# Mutating a minibinder against a putative RuBisCO transcriptional regulator

The starting design, a 68-residue minibinder, laid two helices against a putative RuBisCO transcriptional regulator from Pseudomonadota.

Target sequence: MTRPKLTERQIEVFRTVMITGSLTAAAKQLHVSQPGLSVTLARFEDQLGIQLFERIAGRLAPTNEARQIFSEVERVYGQFDKLVDAIQAIARGDNATFRFGTTPSVGVRLIPQALRLLREQHSERIYFCDFLAQKDVRDYLWFDRGSCVTSIAKVSDPTVASTVVATGGLVCLLPRRHPLAKRKILSPQDLKEDVLISFEADTPHGRLIETAYKRAGVSRQVQVYVRFVESAISFVCEGIGVAIVDEFAAIRCTQLGLVAVPLEGSPDIPVYVYWCKFRPRARSTDEMVDALMQATQSFANSR

Starting binder: HIPSMNEKIQEQLEILKRLRKEVDDSPDKDPERREMIENALHSLLSIKRAVNGLLPSYTQEEFEAFTA

The predicted pose of the binder on its target:
Amino acid sequence: MTRPKLTERQIEVFRTVMITGSLTAAAKQLHVSQPGLSVTLARFEDQLGIQLFERIAGRLAPTNEARQIFSEVERVYGQFDKLVDAIQAIARGDNATFRFGTTPSVGVRLIPQALRLLREQHSERIYFCDFLAQKDVRDYLWFDRGSCVTSIAKVSDPTVASTVVATGGLVCLLPRRHPLAKRKILSPQDLKEDVLISFEADTPHGRLIETAYKRAGVSRQVQVYVRFVESAISFVCEGIGVAIVDEFAAIRCTQLGLVAVPLEGSPDIPVYVYWCKFRPRARSTDEMVDALMQATQSFANSR
Amino acid sequence: HIPSMNEKIQEQLEILKRLRKEVDDSPDKDPERREMIENALHSLLSIKRAVNGLLPSYTQEEFEAFTA
């Protein structure tokens, strides 16, 4: 089926009816007659080949198709409103901005290292670092809330482009004076006598750790469950137990009195940078990719 | 009189063109501000295509025609 040719006026009428909930209110807001507005709406329905409204108990109610179309219309109108604000900031002579997103495990240690490198190049630029749940990555980029997102988790969506800037593995976090702290590598078997601070199995970190335990033939026994990598680190600092995290979260953990020892059987853990496929990749995104590569190469060399 | 979305887009386009000329005419050029203006022009064109039922993607030639 060929894509229908829609007019801005039809979309505006539809949007106003959805917002107001009534043909009479929408007609009043648009300064047109209700019969004229109704004709425009009917023409819109005809061109789409779908029903947008139905009568339920004598009242006009939107269909599921109308709700889906409205969500996409509001997405575009929301993008425009944010763009107007950005244009006004440019007109005022506000400093250049770089907005980007990150999931927490990348955001807590690796992003600060990359940001330090970016600030050396652009000391007066204003930076906005948004912490995101993985489920929000696609919409963050689509609504142009930021230029890119970093994450260790995969996004499979046709609107999103990606590159891998680093690959690492799992490490065991231990207090410096722990008997195992001098080891070059540890297995899940080696950790059986320690209190394990860890993540639920149906989380990104939990799945990675479970993979390593299954490879070793060891049942994972967790004494303390946390949801955030920083919490796991803090609990190890207090001597509660040992934790397993991605090595990017363990950057410079010796400054906290901790040692990070590689975990045998770790899967590969990539760091992704994501951006919207349908816009030119921003120069600031290219700079973030380079800064992340530099930051990860620096500590990989020191191993 | 309530301006249409296309009229609002045109108003913002004229503002961006004026800002671009001001930066291009200035002695220091201000490459960061120039990039902000360029990115805003790209976003505005993408929005215009979406509002008119077209794909948000475009060629460099379409961008240059839009911003001429």

The binder's first helix ran along target F80, V84 and I87. Its second shared that hydrophobic face and reached toward target D144, P280 and R283. All structures and binding effects described here were computed, not measured. Mutations always refer to the binder.

## S4E, L16F and E35S

The predicted effect of this step was strongly negative. No reliable pose emerged. Binder L16 had rested on target I87, where a phenyl ring may be too bulky, although E35S also removed a side chain that hydrogen-bonded to the backbone of target R283.

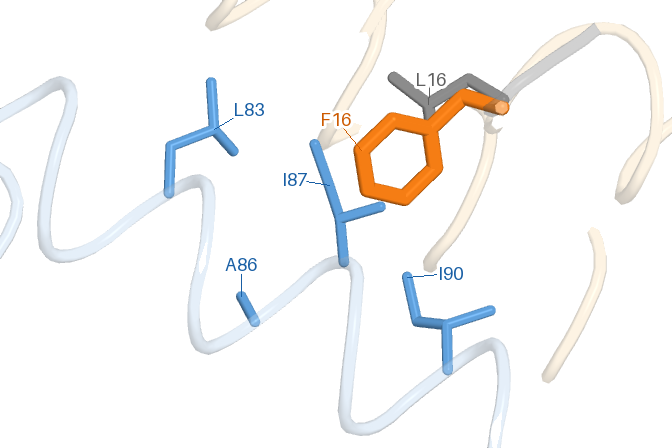
L16F, laid onto the earlier pose, near target I87 and I90, with the old side chain gray, the new orange and target residues blue. Only one of the repeated predictions is pictured each time, with dashes for its possible hydrogen bonds; a bond that most other predictions lack is treated as absent in the text.

## L16N and A40P

This pair had a large negative predicted effect. The complex could not be modelled confidently. Asparagine is a polar partner for target I87, and proline may have distorted the second helix.

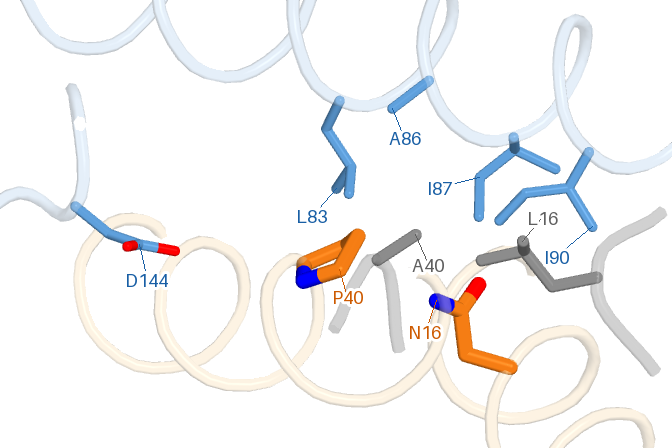
A40P and L16N with target L83, I87 and I90.

## L16E, L44F and L55F

Predicted binding took a sharply negative turn, with no dependable pose. Glutamate plausibly put a charge against target I87, while binder F44 may have crowded target F80 and L83, where leucine had packed.

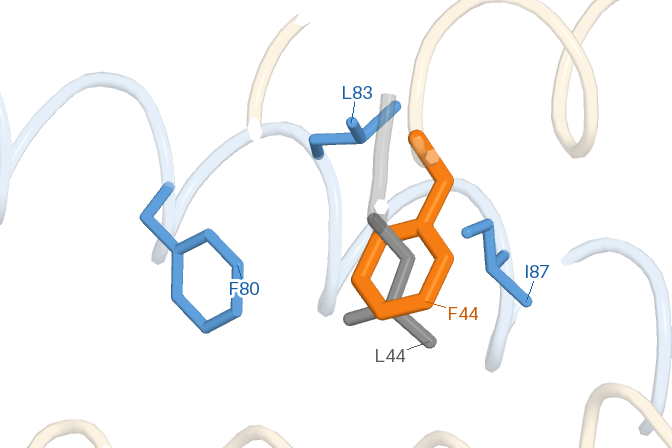
L44F with target F80, L83 and I87.

## L16R and E32R

Here the predicted effect was heavily negative, and the binder's placement was uncertain. Besides introducing a charge near target I87, the step reversed that of binder E32, which had formed a salt bridge with target R125.

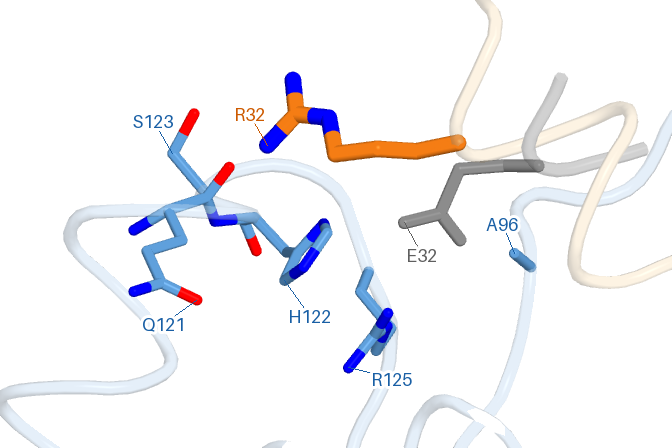
E32R, laid onto the earlier pose, near target H122 and R125.

## R33K, M36R and S46V

These mutations had a positive predicted effect and became the current lead. Binder R36 kept methionine's packing on target I90 and A96 and added a hydrogen bond to the target's D94 backbone. Binder V46 met target F143 and F278, which serine had not steadily reached. Binder K33 exchanged a backbone hydrogen bond for packing on target I90. The new hydrophobic and polar contacts may both have helped.

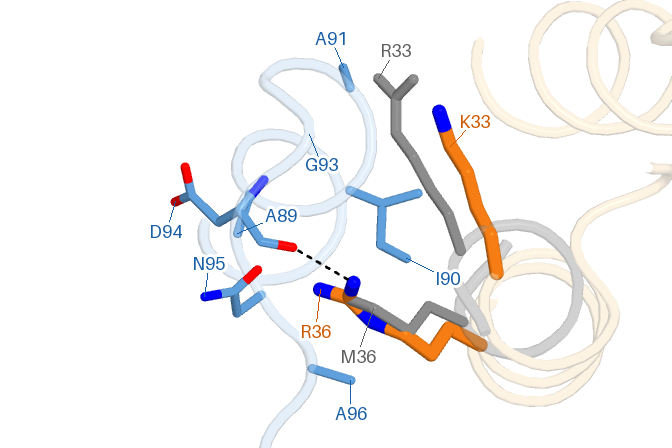
M36R and R33K with target I90, D94 and A96.

## S4N, H42Q and P56T

Against the current lead, the predicted effect was negative. The pose shifted, and binder Q42 lost histidine's hold on target F278, R279 and P280. Binder T56 left target W142, whose ring had suited proline. Binder N4 touched target E8, apparently without compensating.

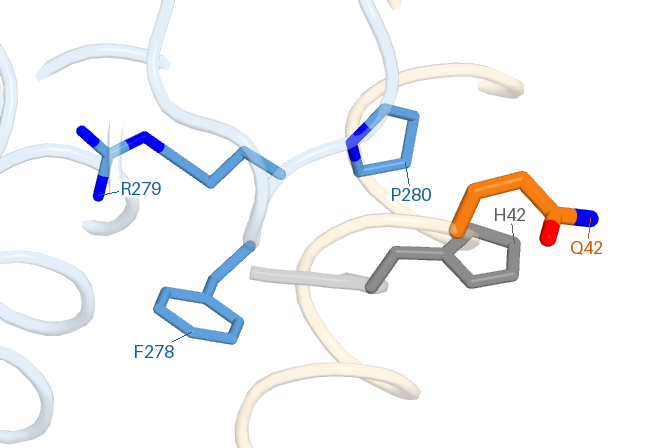
H42Q with target F278, R279 and P280.

## S43D and A50V

This step came out negative in prediction. Binder D43 still touched target L83 but lost serine's hydrogen bond to target R279, perhaps because nearby target D144 disfavored another carboxylate. Binder V50 kept target V76 but lost F143, and binder V46 lost its aromatic partners.

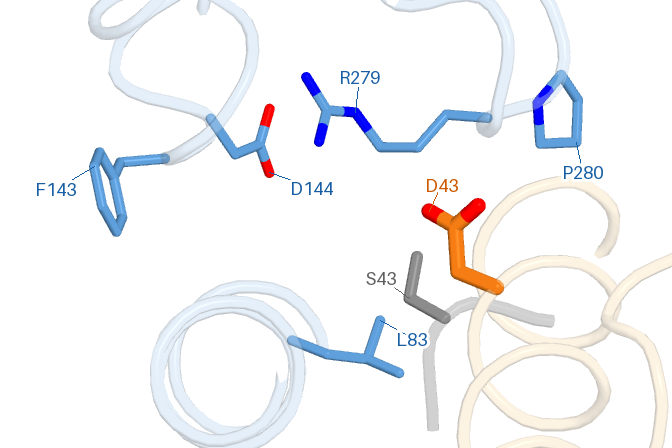
S43D with target L83, D144 and R279.

## K33E and S43D

A negative predicted effect followed. Aspartate again failed to bond with target R279, binder H42 lost packing on target R279 and P280, and binder E33 only grazed target I90. The repetition casts suspicion on S43D without isolating it.

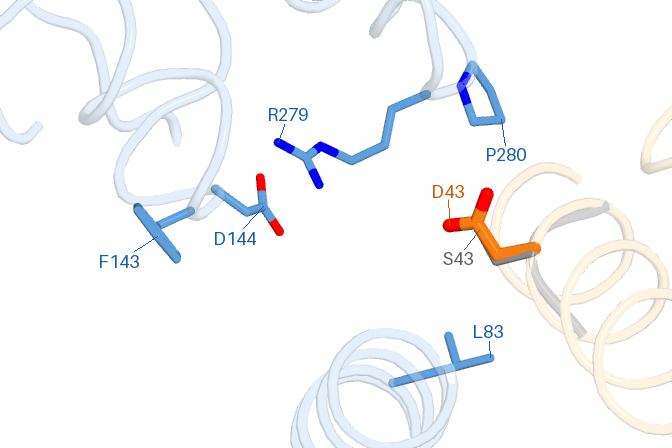
S43D beside target F143, D144 and R279.

## I9A and L16F

The predicted effect was severely negative, leaving no trustworthy pose. Alanine shortened a side chain that had packed on target F80, and phenylalanine again replaced the leucine facing target I87. Either could have spoiled the first helix's fit.

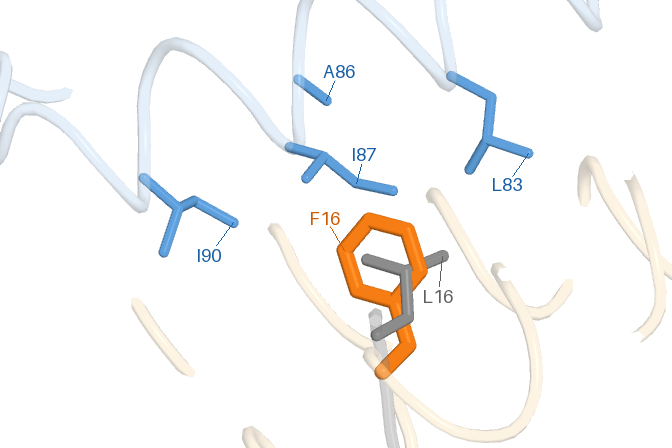
L16F with target L83, I87 and I90.

## I37V and N39R

Prediction gave this pair a positive effect, and it became the current lead. Binder N39 had bonded to target R279 through its backbone. Arginine formed a salt bridge with target D144, hydrogen-bonded to the target's P280 backbone and packed on its R279 and A282, despite R279's like charge. Since binder V37 largely withdrew from target I90, arginine is the likelier contributor.

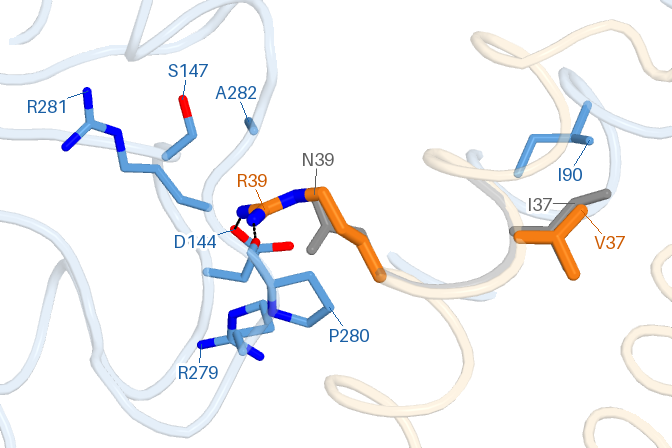
N39R and I37V with target I90, D144, R279 and P280.

## S4D, I9T and R39K

Together these were negative in predicted effect. Binder K39 kept the salt bridge to target D144 and bonded to target S147, but lost arginine's contacts with target R279, P280 and A282, suggesting that charge alone was insufficient. Binder D4 also approached the like-charged target E8, and T9 offered target F80 a more polar surface.

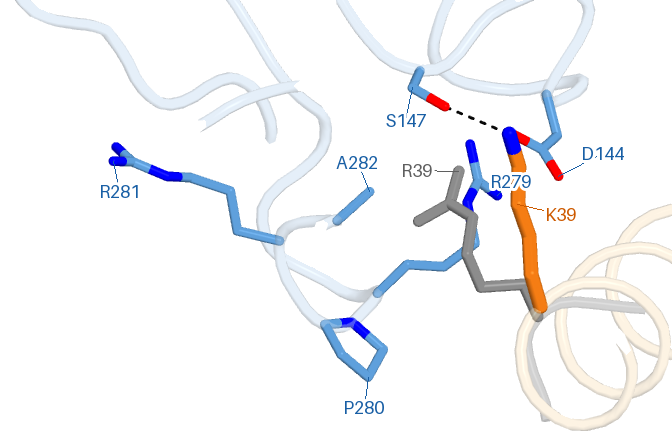
R39K with target D144, S147 and P280.

## I2H and R39E

The predicted effect fell on the negative side. Binder E39 lost the salt bridge to target D144, as expected of an acid, and only brushed target A282 and R283. Binder H2 lost isoleucine's contact with target H31, and binder V46 again left its aromatic partners.

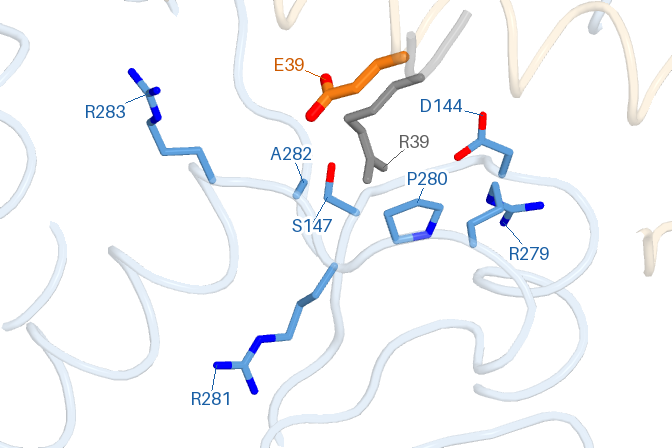
R39E with target D144, A282 and R283.

## E35L, S43N and L55F

This combination, positive in predicted effect, became the current lead. Binder N43 preserved serine's hydrogen bonds to target D144 and R279 and added packing on D144; a neutral amide can both donate and accept. Binder L35 traded polar contacts with target R283 for packing on target P280. Binder F55 lay against target W142 instead of R3, so its earlier appearance in a failed step had not ruled it out. Individual contributions remained unresolved.

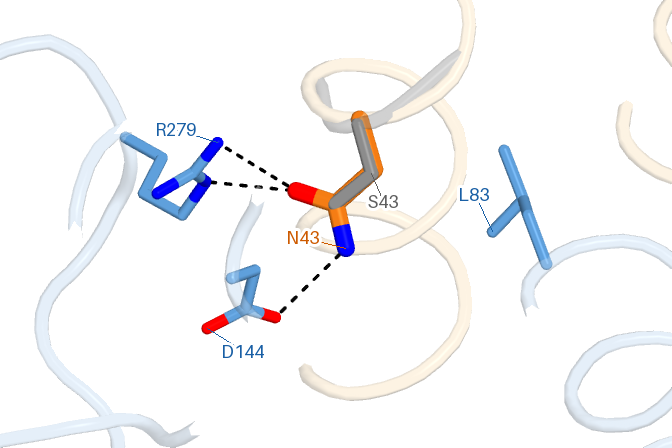
S43N with target L83, D144 and R279.

## M5Y and R36I

The step's predicted effect was strongly negative. Binder Y5 kept methionine's backbone hydrogen bond to target E8 and its packing on target Y77 and F80, but stopped packing on E8. Binder I36 retained target I90 while losing A96 and the bond to D94. These modest losses do not fully explain so large a decline.

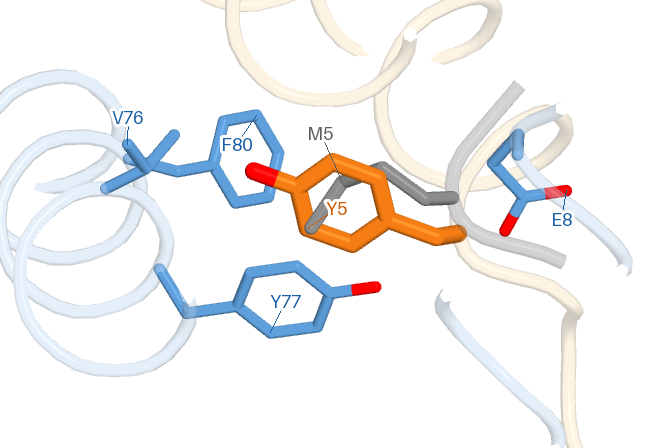
M5Y with target E8, Y77 and F80.

## The resulting design

The best design carried R33K, E35L, M36R, I37V, N39R, S43N, S46V and L55F. Its predicted interface was confident and far better than the starting one.

Final binder: HIPSMNEKIQEQLEILKRLRKEVDDSPDKDPEKRLRVERALHNLLVIKRAVNGLFPSYTQEEFEAFTA

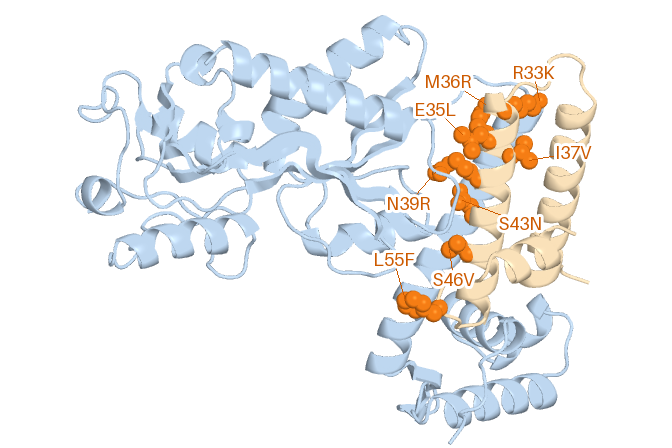
The final complex, with the target pale blue, the binder pale orange and mutated side chains as orange spheres.

## What this target wants

The predictions favor aliphatic side chains at binder positions 5, 9, 16, 44 and 47, covering the target's hydrophobic face around F80, L83 and I87. Every variant replacing binder L16 lost a reliable pose, though each carried other mutations.

Around that face, they favor binder arginines at 36 and 39, reaching the target's D94 backbone and D144, and a neutral hydrogen-bonding residue at 43, between target D144 and R279. Binder H42, V46, F55 and P56 suit the target's R279–P280 loop and its aromatic W142, F143 and F278.

They disfavor acids at binder positions 39 and 43, polar or bulkier replacements at 16, and probably proline within the second helix. Because mutations always came in groups, these preferences are inferences.